# Reshaping a minibinder against an ABC transporter-related protein

The target was an ABC transporter-related protein from Pseudonocardiaceae, possibly a single domain of it. Its binding site spanned helices, strands and loops, with hydrophobic patches set among charged side chains.

Target sequence: MVSTVSGARLPVATGVVRAALKTGALVRLSQVTKQFGDEVVLRGAGFRVRPGELVGVVGARGAGKTVLASVAAALLPPDEGQVRLFGRDPWEDCGFARSGVGLVPDRVPVADRLSCFDVLVCCALRSGAARGEAEREAGVLLAACELGDVAHVQAAECTTGQQVLLRLAAALLGGRALLVLDDPFAGVDGWESEVVRAVLREFAAAGGGVLCTARDRAALEDWCDTHLALRSGSLSAAPRAFR

Starting binder, a 75-residue helical miniprotein: MTEEEFYKKTQKLYRALLKNGDKFPKNEIKKLQYLQGAFYFINFGFKITKKEEKKIQKVINSLFKELKKKGLLDQ

This is the structural model for those sequences.
């Protein structure tokens, strides 16, 4: 079934998702500890993201959100504990390929005059797509992320929110099973934030999993399935709102 | 190599990929994928070791050498 968010199809790595249904998680962290020098950033962190699940992690600046996202995305190895990504240990499995994970980092410097369209075509070509398919996928994702009006605008000239949406579009290229977003709502207006949420909801509806960090609980409420709080490197269930 | 030099060189390689499309050598695309991983690591704010820095430099140099040999780099 083709996704209809903004009339565009979202690519999902359905084979990877199907395999994860058998193991019960796209990613699982168990008792993960991460330290840099004397600073312990993650302290026995554990959680999972299931197929179709939107997991939100709220934490103040410095709570460890970026490190958590990096470990979950297999960008950074844990010092202790285990990571299982698509049922495999990404650091012990020599043939492990991280291609099923899409990443949206907190910030990415823009060092070139590439248009939004060219950024996406480049990402698709780098993933092995043929030129025609790269251009077609770029067009689909620009539409899905509400970037059609700025397709040929230099990425560096876009608003903060448009740049977040462009990074999300880039993360979706080539089909993913897991999206990991690090604080994507910071400095993004309400409309652009709702586009991010709508794209993530559609990705999850197609069976993908989402891990999304944020500084503000309000950014995560009412659309995530599971809410976690990250405080001084420790994860717990997020407190429920009171009347 | 500085972070600025890394970004400038990778942008030139990305422009070569855009220009050449399917003519871009498949084995060299794998090197670009490696560089994208390094790009994410640095942009998440993590420091790379001197050993990793040298490996990144060798990969970049190999890409430039091969692309120049095949006439796939502009100036």

All structures and outcomes here were computed rather than measured, so they are plausible but untested predictions.

## 1. Q75N

The swap Q75N left predicted affinity about the same. Neither amide at the binder's C-terminus made lasting contact with the target, so the starting design remained the current lead.

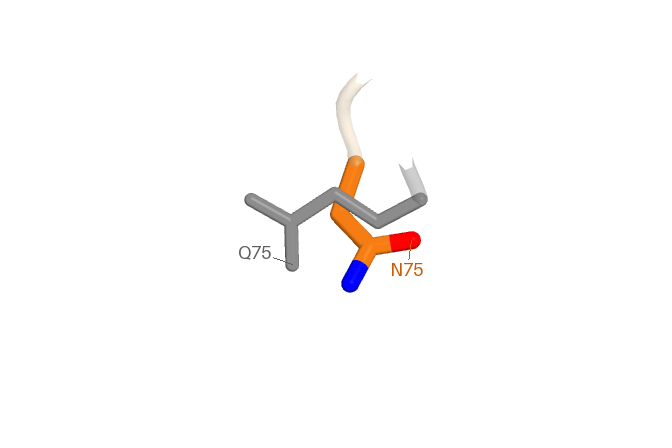
Q75N, with the old side chain gray and the new one orange; target residues, blue in other close-ups, are too distant to appear. The close-ups each come from a single predicted structure, whose polar contacts are dashed; the text goes by what most predictions agree on, which may be fewer bonds.

## 2. Q11W, L17K and F39K

Together, Q11W, L17K and F39K were predicted to weaken binding greatly, and were dropped. In the lead's first helix, Gln11 had rested against target Asp112, and Leu17 against target Leu125 and Arg126; in its second, Phe39 had met target Val108. The variant could not be placed reliably. Putting charges in place of hydrophobic contacts probably hurt, though no single swap could be blamed.

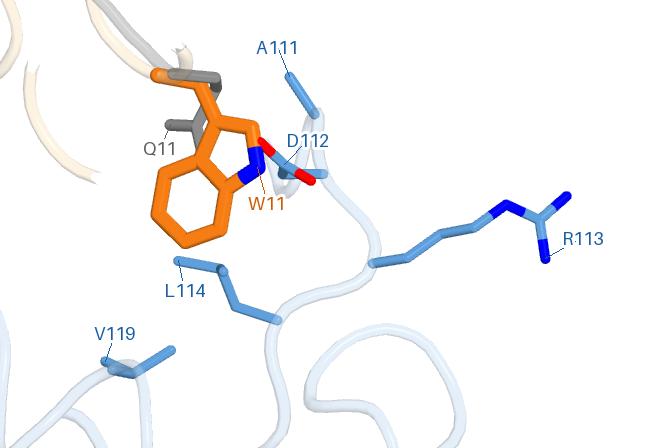
Q11W laid onto the earlier design's pose, near target Ala111, Asp112, Arg113 and Leu114.

## 3. L17W, L18H and N43Q

The design carrying L17W, L18H and N43Q came out far behind in the prediction and was discarded. Binder Leu18, in the first helix, had nestled among target Leu114, Asp118, Val121 and Cys122, while second-helix Asn43 had touched target Pro109. No dependable complex emerged, so crowding by tryptophan and a poor fit for polar histidine were only possibilities.

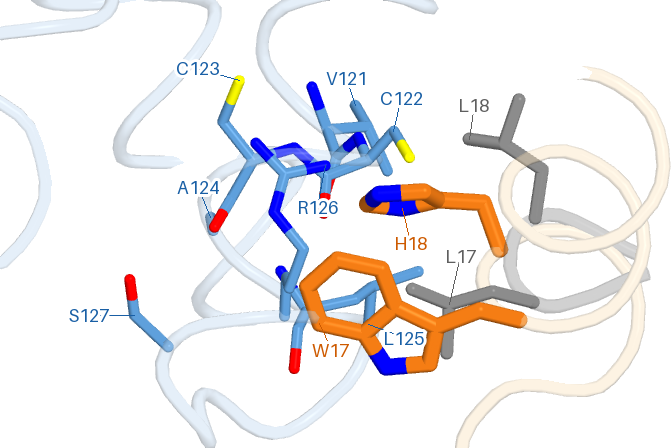
L18H and L17W laid onto the earlier design's pose, beside target Val121, Cys122, Leu125 and Arg126.

## 4. Y40D

Y40D was predicted to strengthen binding, and this design became the current lead. In the binder's second helix, Tyr40 had leaned on target Leu75 and Leu103. Aspartate kept the Leu103 contact and formed a salt bridge with target Arg98, while binder Asn43 picked up target Val108. The gain plausibly came from pairing with a positive charge at the edge of a hydrophobic patch.

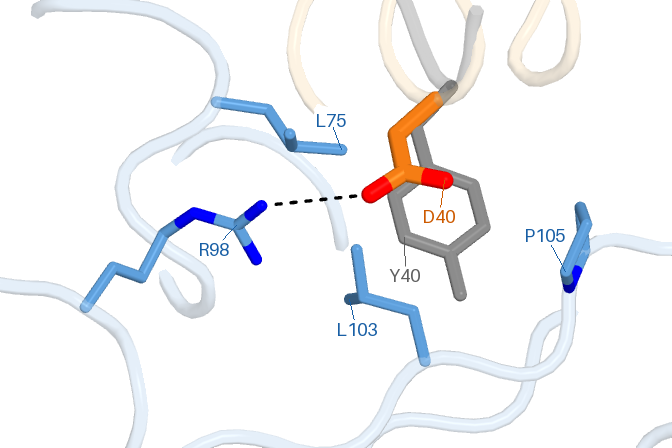
Y40D with target Leu75, Arg98, Leu103 and Pro105.

## 5. L18K

With L18K alone, predicted affinity was far lower, and the lead kept its leucine. Besides its side-chain packing, binder Leu18 had hydrogen-bonded through its backbone to target Arg131. The lysine variant found no convincing binding position. Burying a charge against target Val121 and Cys122 likely cost more than nearby Asp118 could repay.

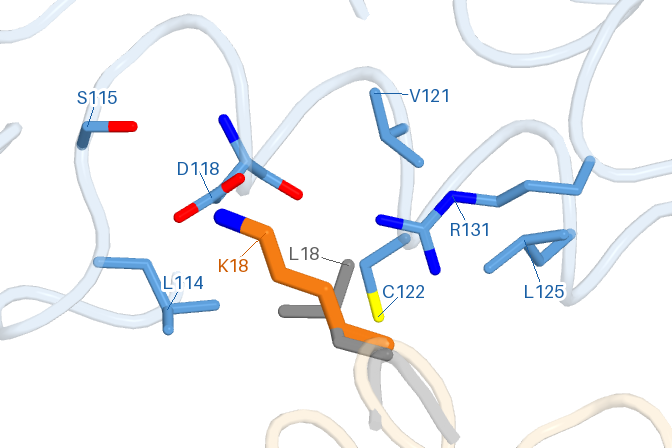
L18K laid onto the earlier design's pose, among target Leu114, Asp118, Val121, Cys122 and Arg131.

## 6. L18E

The opposite charge, L18E, was computed to be highly unfavorable and was not kept. Leucine's seat in the target again gave way to an uncertain arrangement. Since both charges fared badly, this pocket appeared to need a hydrophobic side chain, despite the charged residues around it.

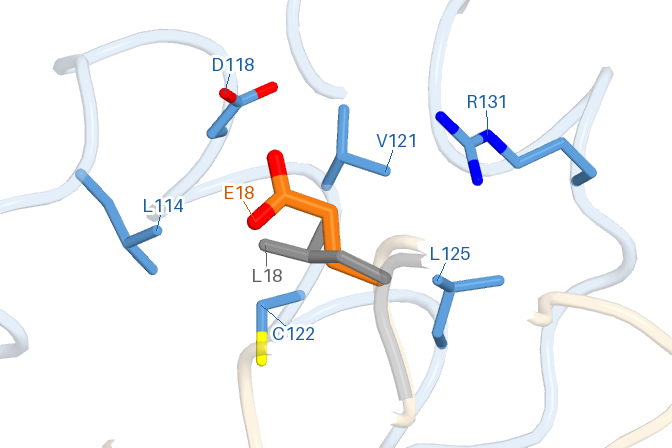
L18E laid onto the earlier design's pose, among target Leu114, Asp118, Val121, Cys122 and Arg131.

## 7. Q33E

Q33E was expected to give a weaker binder, so the lead stood. Gln33, in the binder's second helix, had hydrogen-bonded to the backbone of target Arg126. Glutamate instead lay against that arginine and formed a salt bridge with it. Meanwhile, binder Gln36 lost its hydrogen bond to Arg126, and binder Tyr7 lost those to the backbone of target Ala111 and Asp112. The new ion pair apparently did not make up for the lost bonds.

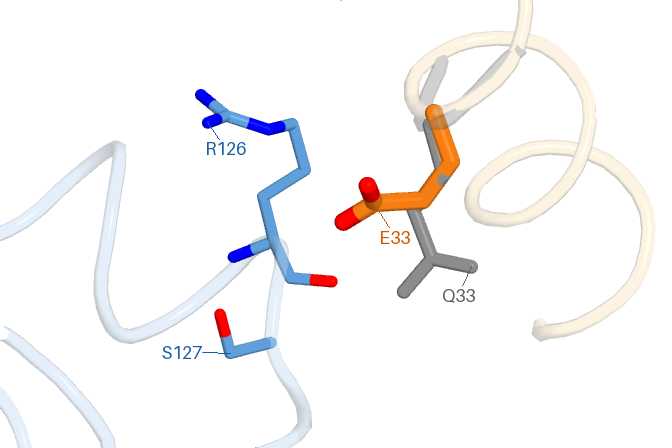
Q33E beside target Arg126 and Ser127.

## 8. L17F

L17F was predicted to weaken binding sharply and was set aside. Phenylalanine retained leucine's contacts with target Leu125 and Arg126 and added Cys122, but the rest of the first helix engaged differently. Binder Gln11 gained target Val110 and Arg113, binder Tyr14 traded target Arg126 for Ala111, and binder Tyr7 lost its hydrogen bonds to the target backbone. The larger ring may have disturbed the seating of the helix, although the contacts did not explain so large a penalty.

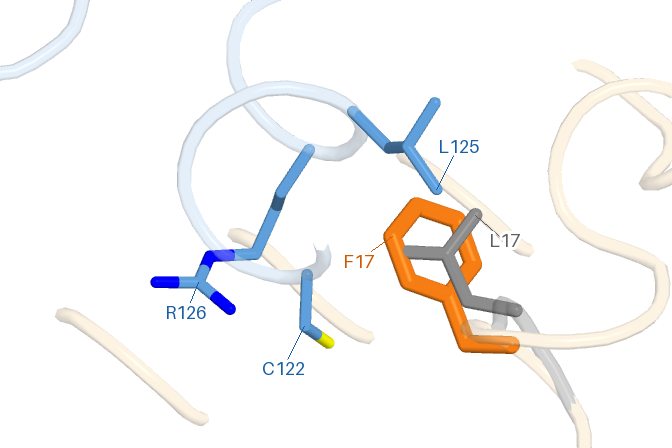
L17F against target Cys122, Leu125 and Arg126.

## 9. L18K, Q33P and N43Y

Combining L18K, Q33P and N43Y gave much lower predicted affinity, and none was carried forward. Binder Asn43 had lain against target Pro105 and Val108, but the new complex was too uncertain to interpret. L18K had already been damaging alone. Proline may have added trouble by distorting the second helix and removing glutamine's hydrogen bond.

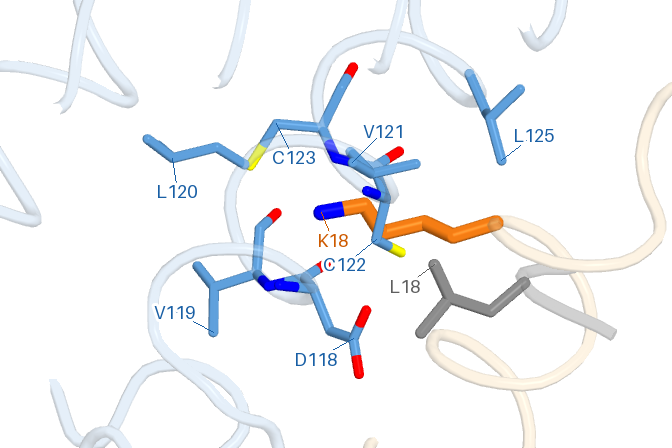
L18K laid onto the earlier design's pose, near target Asp118, Val121, Cys122 and Leu125.

## 10. F41I

F41I came out ahead in the prediction and joined the current lead. Phe41, in the binder's second helix, had rested on target Leu76, whereas isoleucine only grazed target Leu75. Binder Tyr7 also lost its bond to target Asp112, and binder Asn43 its contact with target Val108. These contacts did not account for the gain; perhaps a smaller hydrophobic side chain was easier to accommodate.

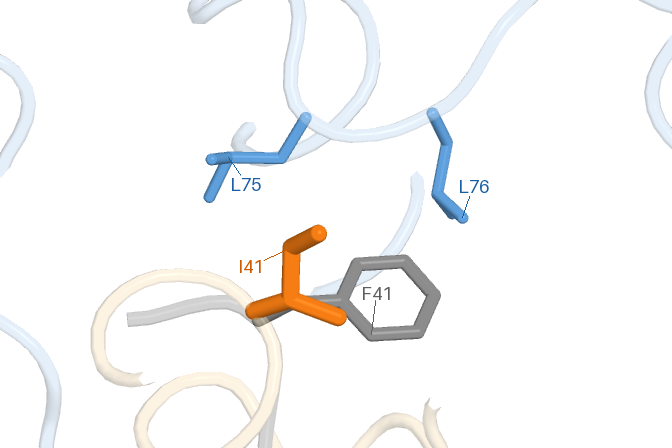
F41I beside target Leu75 and Leu76.

## 11. N43D

N43D made no appreciable difference to predicted binding, and the lead was unchanged. Aspartate kept asparagine's contact with target Pro105, added Val108 and formed a salt bridge with Arg167. Binder Leu18 and Phe44 also gained contact with target Leu114 and Val104, respectively. The cost of stripping water from the carboxylate may have offset these additions.

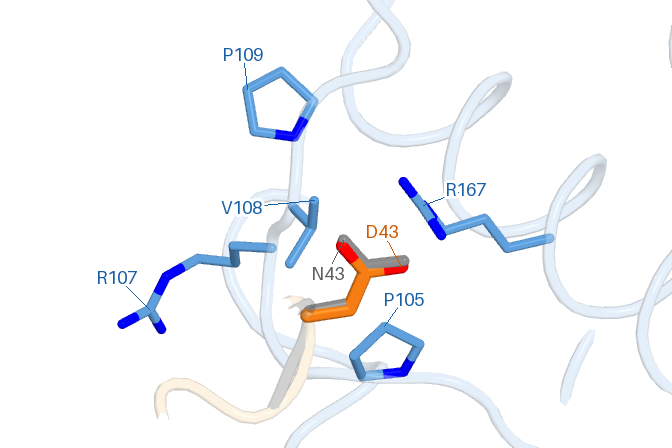
N43D with target Pro105, Val108, Pro109 and Arg167.

## 12. Y14N, N43D and K68N

The design with Y14N, N43D and K68N was expected to be a stronger binder, and all three swaps entered the current lead. First-helix Tyr14 had lain across target Cys122 and Arg126; the smaller asparagine hydrogen-bonded to Arg126 instead. Binder Asp43 touched target Pro105 and Val108, this time without the salt bridge, and third-helix position 68 had no lasting contact before or after.

Binder Leu17 and Leu18 both gained contact with target Cys122. The backbone of binder Lys19 bonded to target Arg131 as binder Asp22 lost its hydrogen bond there, and binder Ile29 left target Arg126. Removing the tyrosine ring may have let the leucines settle closer, but Y14N was never tested alone.

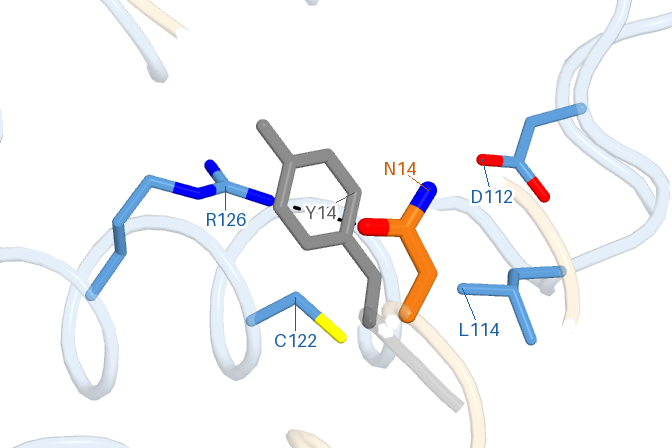
Y14N with target Asp112, Leu114, Cys122 and Arg126.

## 13. T10A, G21A and F46H

As a set, T10A, G21A and F46H were computed to be strongly unfavorable and were discarded. Phe46, in a binder loop, had filled a pocket formed by target Phe36, Thr66, Val67, Ser70 and Leu76. The binder now shifted, leaving His46 against target Leu114. In the first helix, position 10 stayed out of contact, while position 21 went from brushing target Arg131 to brushing Leu75, Leu76 and Pro77. Binder Asn14 and Leu17 also lost contacts. Losing the hydrophobic ring was a plausible cause, though the alanines could have contributed.

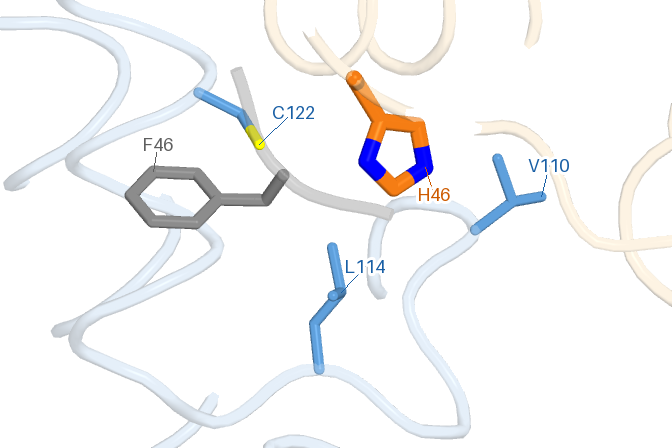
F46H with the old binder laid onto the new pose, near target Val110, Leu114 and Cys122.

## 14. E53Q

Predicted affinity held steady with E53Q, which was not adopted. Neither residue at this third-helix position engaged the target consistently, so the charge seemed unimportant to the interface.

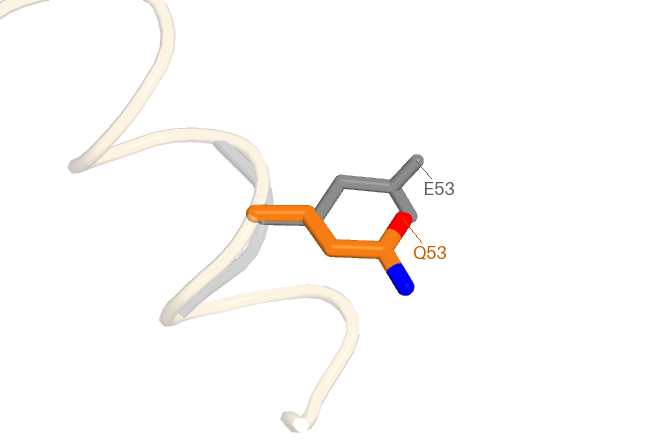
E53Q, with no target residue near enough to draw.

## 15. N27D

N27D came out level with the lead in the prediction and was left out. Although in the binder's second helix, this position made no sustained target contact as either amide or acid.

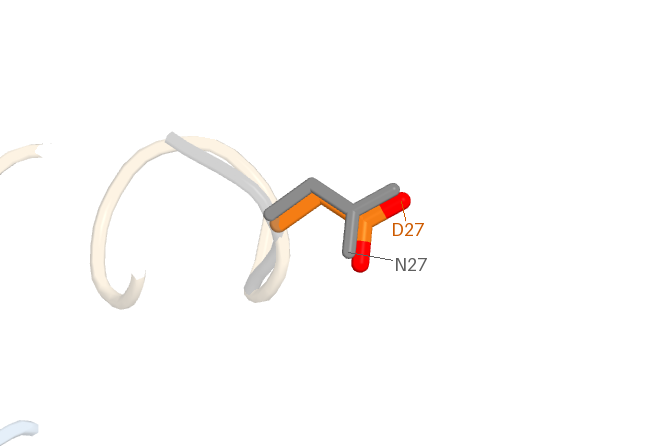
N27D, with no target residue within drawing range.

## 16. I48W

I48W was computed to be essentially neutral, so isoleucine stayed. Neither side chain in this binder loop settled against the target, and the loss of contact between binder Asp43 and target Val108 carried no evident cost.

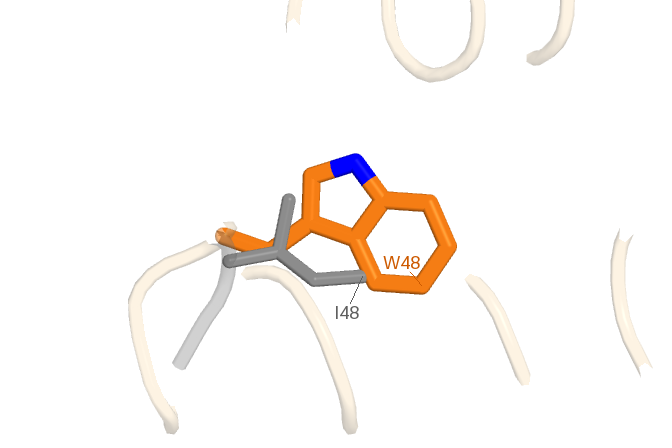
I48W, with no target residue close enough to show.

## The best design and what the target wants

Design 12 was the best overall, carrying Y14N, Y40D, F41I, N43D and K68N. Its interface was modelled with confidence, and its predicted affinity was far higher than that of the start.

Final sequence: MTEEEFYKKTQKLNRALLKNGDKFPKNEIKKLQYLQGAFDIIDFGFKITKKEEKKIQKVINSLFKELNKKGLLDQ

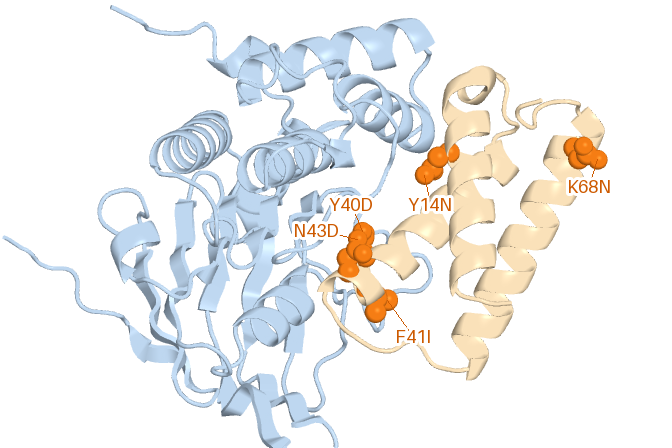
The final complex, with the target pale blue, the binder pale orange and side chains changed from the start as orange spheres.

The predictions favored a binder with hydrophobic anchors in two regions. Binder Leu17 and Leu18 covered the target helix bearing Val121, Cys122 and Leu125. Across the site, binder Phe44 lay against target Leu75, Leu103 and Pro105, while binder Phe46 occupied the pocket by target Phe36. The case for the leucines rested on single swaps; that for the phenylalanines rested on contacts and, for Phe46, a combined change.

Around target Arg126, the favored design used neutral hydrogen-bonding amides, binder Gln33 and Asn14, the latter supported only in combination. Isoleucine was preferred to phenylalanine at binder position 41, and aspartate to tyrosine at 40, although its salt bridge to target Arg98 was not evident in the final model. Position 43 accepted asparagine or aspartate.

The predictions argued against charge at binder position 18, aromatic bulk at 17 and glutamate at 33. Single swaps away from the interface changed little, and an extra contact or salt bridge did not by itself mean higher predicted affinity.